Biochemist: The target is a secretion system C-terminal sorting domain-containing protein from the FCB group of bacteria, possibly just one domain of it.

Target: MPVNYPVIQAYPNPFNPTTVISFELPVSSLVNLAVYDVSGRLISTVVNGWRDAGVHEVTFDGSGLVSGIYIYQLDIGSHSASGKMVLMK

Starting minibinder, 64 residues: EEEFTEEEREEMYEILYEEMELFLEVGRPFSEEQFELILEFFEEYADDPEYREIFEEFKAYREQ

The two are predicted to dock like this:
Amino acid sequence: MPVNYPVIQAYPNPFNPTTVISFELPVSSLVNLAVYDVSGRLISTVVNGWRDAGVHEVTFDGSGLVSGIYIYQLDIGSHSASGKMVLMK
Amino acid sequence: EEEFTEEEREEMYEILYEEMELFLEVGRPFSEEQFELILEFFEEYADDPEYREIFEEFKAYREQ
């Protein structure tokens, strides 16, 4: 069975030091997209606000971070999605 | 300078393997940057035969 398209993704992954987090909104929504480290510490709020339906791409810059695993989480009220990305400096 | 524990290495391998499968099956090419970063990671941790096997499988997917 083929793998379904992801709702949210980061590309390239792994990355050094930047990647693009992309997601698709089926309807216009209030969006929160945040990046955390593995201990749960908030690293950055990448998107916080109203976004129209469609595909969105936002750049995440890890220049000030250490190599490791980071978690990106999209919350749009009724739904959430997340993924893991690897920074390799 | 930076060392990853065995648990961290295993989680990183799982993440990277899933990324390869996703992009190849979705039809997006696996970038040269991604390949080179993964190669550097494996070279640092190449003592474990299990991870070498995964890396060779990964290289085979890229050549397709």
């Amino acid at each position: 069975m083929p793998v379904n398209y992801p709702v949210i993704q980061a590309y390239p992954n792994p990355f050094n030091p930047t990647t693009v987090i992309s997601f698709e909104l089926p309807v216009s929504s209030l969006v929160n997209l945040a990046v955390y480290d593995v201990s749960g510490r908030l690293i950055s709020t990448v998107v916080n606000g109203w976004r129209d339906a469609g595909v969105h791409e936002v750049t995440f810059d890890g220049s000030g971070l250490v190599s490791g695993i980071y978690i990106y989480q999209l919350d749009i009220g009724s739904h959430s999605a997340s993924g893991k990305m690897v920074l390799m400096k | 300078e930076e060392e990853f524990t065995e648990e961290e290495r295993e989680e990183m391998y799982e993440i990277l393997y899933e990324e390869m499968e996703l992009f190849l099956e979705v039809g997006r090419p696996f970038s040269e940057e991604q390949f080179e970063l993964i190669l550097e990671f494996f070279e640092e941790y190449a003592d474990d035969p299990e991870y070498r096997e995964i890396f060779e499988e990964f290289k085979a997917y890229r050549e397709q």

What is the site like?

Structural biologist: It combines the target's Y11–N16 stretch, mostly loop, with nonpolar I69, V86 and M88 and charged K84. Every structure and outcome here is a prediction, not a measurement.

Biochemist: Would binding suffer with binder mutations M12R/E33P/I38V?

Structural biologist: Yes, severely: the prediction gives no reliable complex. M12 in helix 1 rests on target I69, while in helix 2, E33 grazes F15 and N16 and I38 meets P14. Added charge, a helix-straining proline or a shorter side chain could each be responsible.

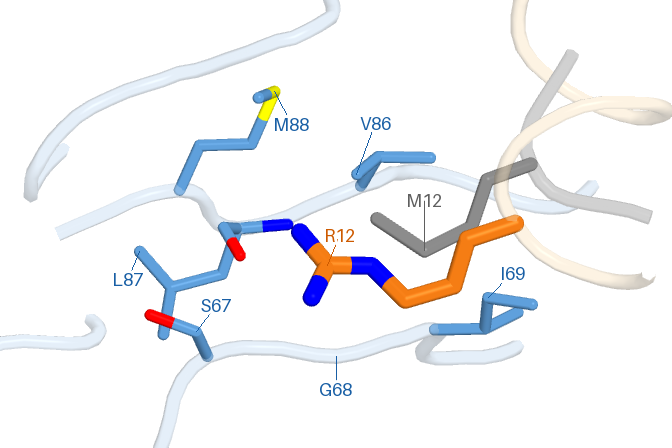
M12R overlaid on the earlier pose near target I69, V86 and M88, with the old side chain gray, the new orange and target residues blue. Here and below, any dashes link polar atoms that lie close in one sampled model; only those that persist from model to model count as bonds in the text.

Biochemist: I need something at least as good as the working design. Does P29Y clear that bar?

Structural biologist: No, it is predicted to fall far short, with no dependable placement. The backbone of P29 hydrogen-bonds to target Y11, and proline's rigidity may shape the loop for that bond.

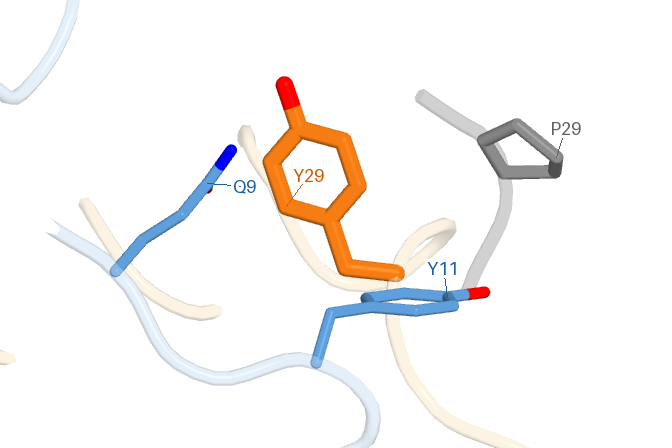
P29Y overlaid on the earlier pose beside target Q9 and Y11.

Biochemist: Would E19F/F23Y compromise the binder's hold?

Structural biologist: Yes, the modelled hold is far worse and the docking uncertain. Both sit in helix 1. E19 hydrogen-bonds to target N13, which phenylalanine's side chain cannot do, whereas F23 has no stable contact. That makes E19F the likelier, though unproven, cause.

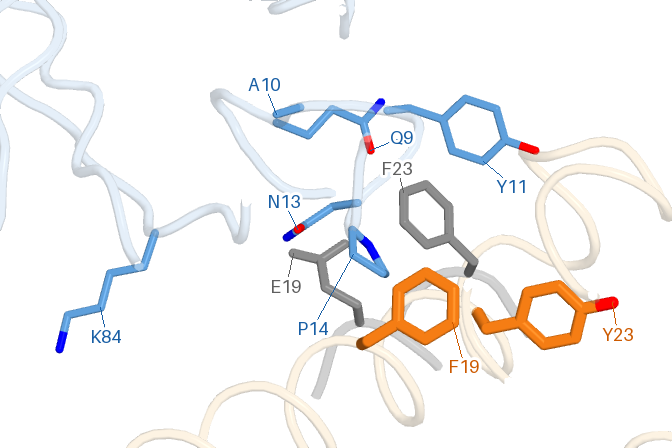
E19F/F23Y overlaid on the earlier pose near target Y11, N13 and K84.

Biochemist: Is I15Q likely to gain or lose affinity?

Structural biologist: A large loss is predicted, with no clear binding mode. From helix 1, I15 lies against target I69, K84 and V86. A polar amide probably suits that greasy patch poorly.

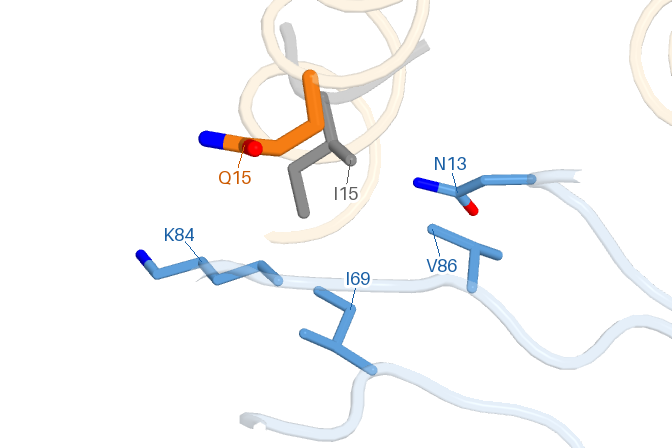
I15Q overlaid on the earlier pose near target I69, K84 and V86.

Biochemist: Is F41K deleterious?

Structural biologist: Yes, predicted binding worsens and the arrangement becomes uncertain. F41 in helix 2 covers target M88, and methionine presumably prefers an aromatic face to a charged neighbor.

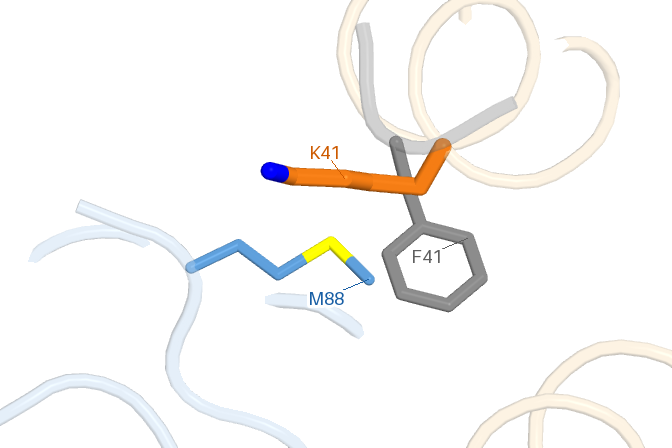
F41K beside target M88.

Biochemist: Would binding suffer with F30M?

Structural biologist: No, it is predicted to improve, so this candidate becomes the working design. Loop residue F30 has no lasting target contact, and methionine just brushes Y11. Its flexibility may help the loop settle, but so light a touch explains little.

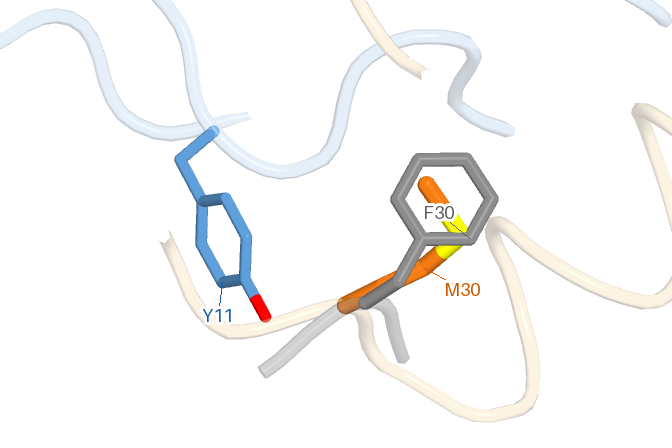
F30M beside target Y11.

Biochemist: Does M12I/F35Y measure up to that design?

Structural biologist: It surpasses it in the prediction, and both mutations stay. I12 keeps target I69 and adds V86, plausibly fitting their branched side chains better. Position 35 in helix 2 stays out of contact, though its contribution cannot be excluded. Elsewhere, binder L16 gains M88 and binder E2 loses a hydrogen bond to S67.

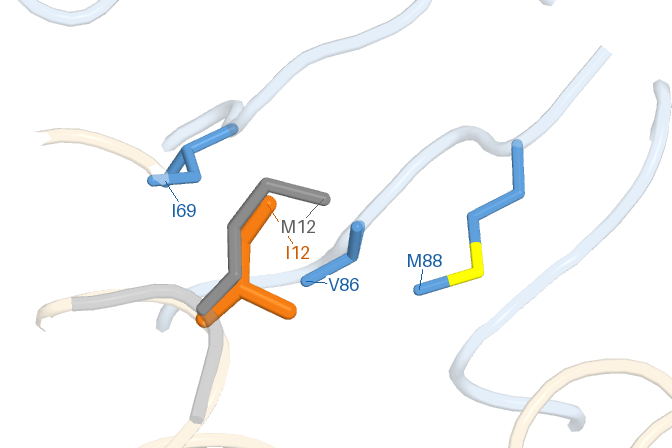
M12I near target I69, V86 and M88.

Biochemist: Would E11L/G27S/L37A compromise the hold?

Structural biologist: Yes, the computed hold is much weaker. Leucine at 11 in helix 1 keeps target I69 but forfeits the salt bridge to K84. L37 in helix 2 spans P14, F15, N16 and M88, while alanine reaches only P14. Binder L16 also loses M88, and loop position 27 makes no contact either way. Lost charge pairing and nonpolar coverage could both matter.

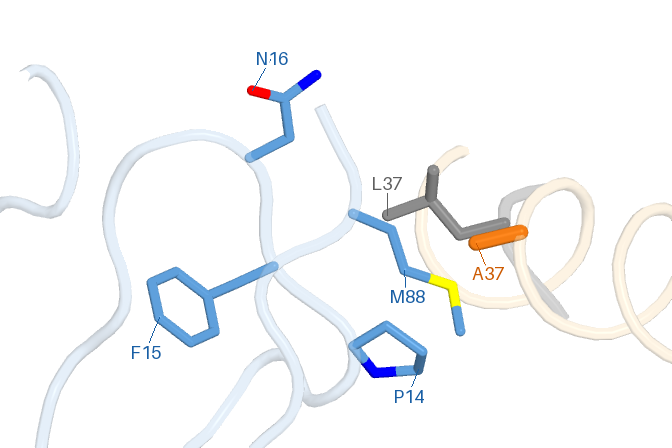
L37A near target P14, F15, N16 and M88.

Biochemist: Should E1S/S31L/E33Q gain or lose affinity?

Structural biologist: A gain is predicted, and all three carry forward. In the loop, S31's backbone hydrogen bond to target Y11 gives way to leucine nestling against Y11 and P12. Q33 keeps E33's hydrogen bond to the N16 backbone, and the terminal serine newly skims K89. Extra nonpolar contact or reduced negative charge might help, but their effects are not separated.

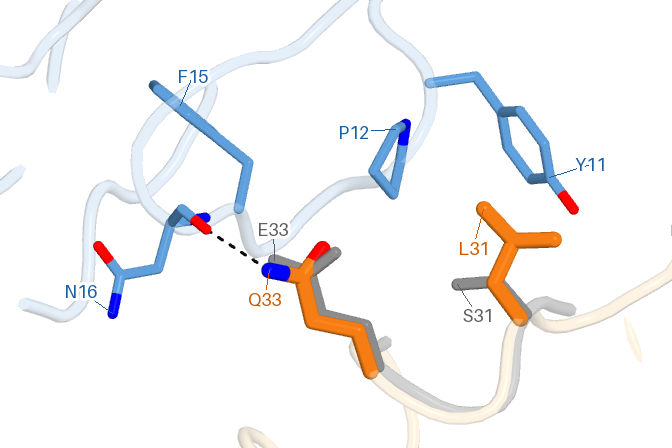
S31L/E33Q near target Y11, P12, F15 and N16.

Biochemist: Is E2Y/E3D/E40K deleterious?

Structural biologist: No, it is predicted to be advantageous and becomes the working design. In the N-terminal loop, E2 touches target S67 and, in the latest model, hydrogen-bonds to its backbone. Tyrosine still touches S67, reaches M88 and bonds to the K89 backbone instead. Position 3 stays clear, K40 in helix 2 grazes K89, and binder L16 loses M88. Tyrosine's broader reach is a plausible but unisolated cause.

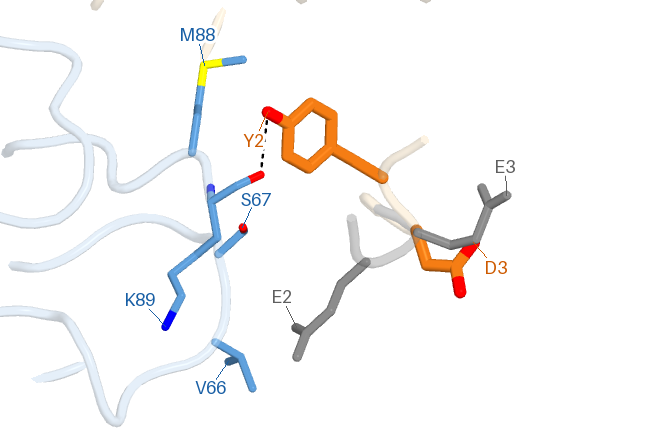
E2Y/E3D near target S67, M88 and K89.

Biochemist: Would binding suffer with L31N?

Structural biologist: No, predicted binding holds about steady, and the working design keeps leucine. Asparagine gives up target P12 but still touches Y11 and restores the backbone hydrogen bond to it. The trade seems even, so this position need not be nonpolar.

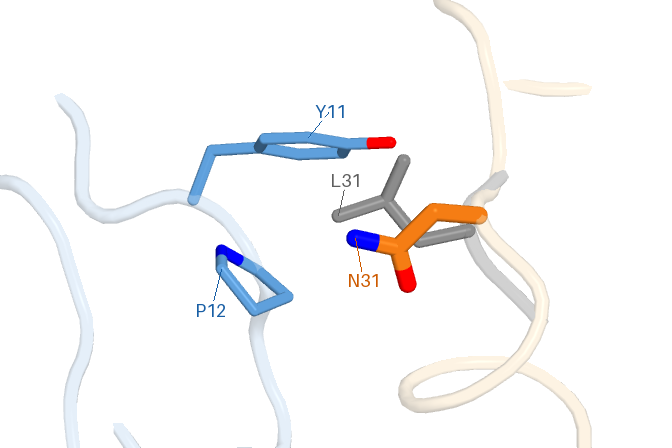
L31N beside target Y11 and P12.

Biochemist: Does E11R/Q34E/L37Y match the working design?

Structural biologist: No, it falls far below in the prediction, without a trustworthy complex. Arginine puts a positive charge where E11 pairs with target K84. Q34 in helix 2 touches P12 and N13 and bonds to the N13 backbone, which glutamate may be unable to do. Tyrosine could crowd L37's place against P14, F15 and M88. Any of these might be responsible.

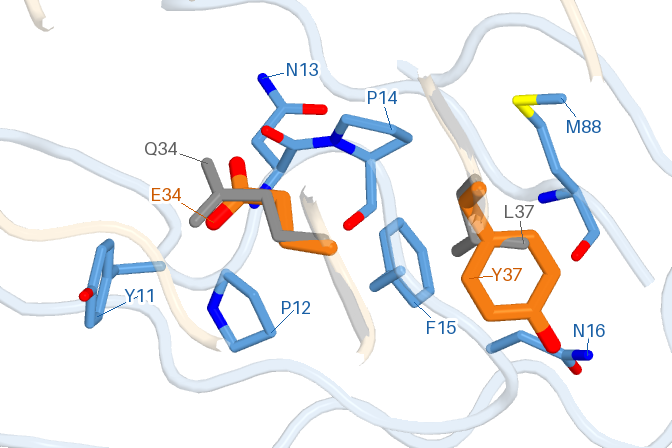
Q34E/L37Y overlaid on the earlier pose near target P12, N13, P14, F15 and M88.

Biochemist: Would I38K compromise the hold?

Structural biologist: Yes, badly, and the predicted placement becomes unreliable. I38 sits against target P14, whose nonpolar ring offers nothing to offset a buried charge, the likely problem.

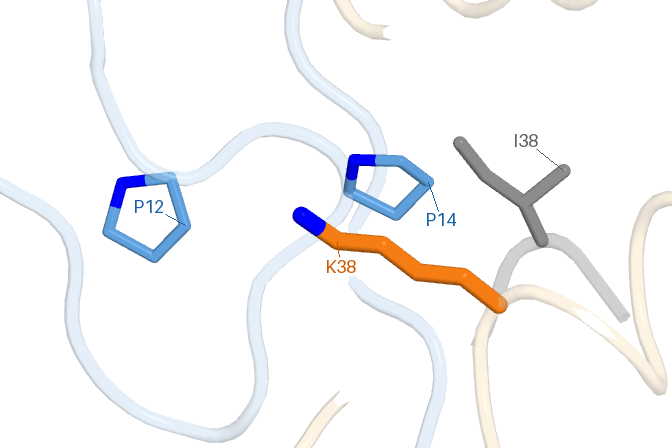
I38K near target P12 and P14.

Biochemist: Is Y17K/F23Y/Y51F likely to gain or lose affinity?

Structural biologist: A loss is predicted. Y23 acquires contact with target Y11, while positions 17 in helix 1 and 51 in helix 3 remain out of contact. The interface does not explain the decline; the binder's own fold may be affected.

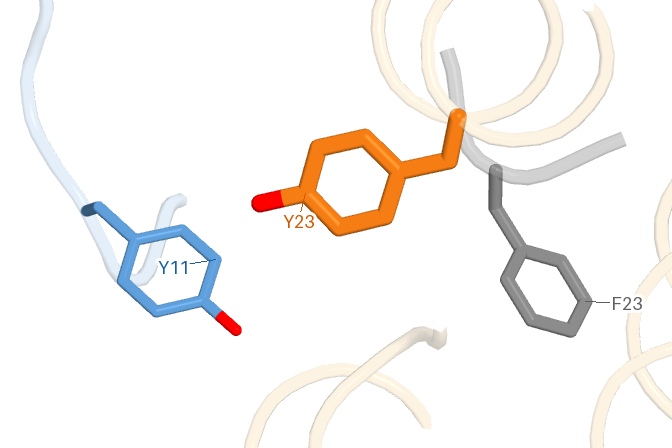
F23Y beside target Y11.

Biochemist: Is R9I/Y51F deleterious?

Structural biologist: No, it is predicted to be about neutral and is not adopted. Neither position 9 in helix 1 nor position 51 engages the target, before or after. This suggests Y17K or F23Y caused the previous candidate's decline.

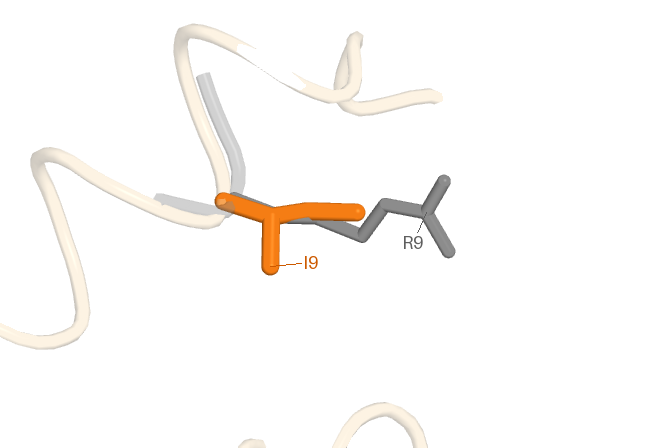
R9I, with no target residue close enough to draw.

Biochemist: Would binding suffer with I12L/E19D?

Structural biologist: Yes, a steep drop is predicted, with no convincing docking. Leucine branches differently and may fit target I69 and V86 less well, while aspartate may be too short for E19's hydrogen bond to N13. Either could be at fault.

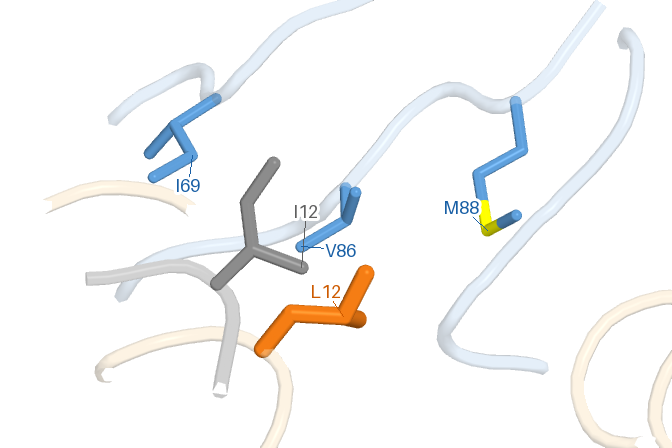
I12L overlaid on the earlier pose near target I69, V86 and M88.

Biochemist: Which design comes out best overall?

Structural biologist: The one carrying E1S/E2Y/E3D/M12I/F30M/S31L/E33Q/F35Y/E40K. It is predicted to bind far better than the start, with a confidently modelled interface.

Its sequence: SYDFTEEEREEIYEILYEEMELFLEVGRPMLEQQYELILKFFEEYADDPEYREIFEEFKAYREQ

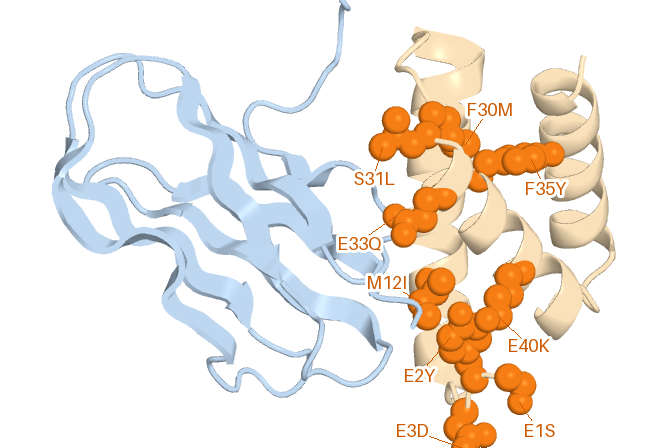
The final complex, with the target pale blue, the binder pale orange and side chains that differ from the start as orange spheres.

Biochemist: So what does this target want?

Structural biologist: The predictions favor nonpolar binder side chains over its greasy patches: I12 and I15 on target I69 and V86, L37 and I38 on P14, and F41 on M88. Around these, they favor binder E11 pairing with K84, E19 and Q34 hydrogen-bonding to N13, and Y2 reaching S67, M88 and K89. The binder's loop follows target Y11, with proline preferred at 29, methionine at 30, and leucine or asparagine at 31.

The clearest things to avoid, from single mutations, are glutamine at 15, tyrosine at 29 and lysine at 38 or 41. Changing E11, E19, Q34 or L37 also looks risky, though that evidence comes only from combined mutations.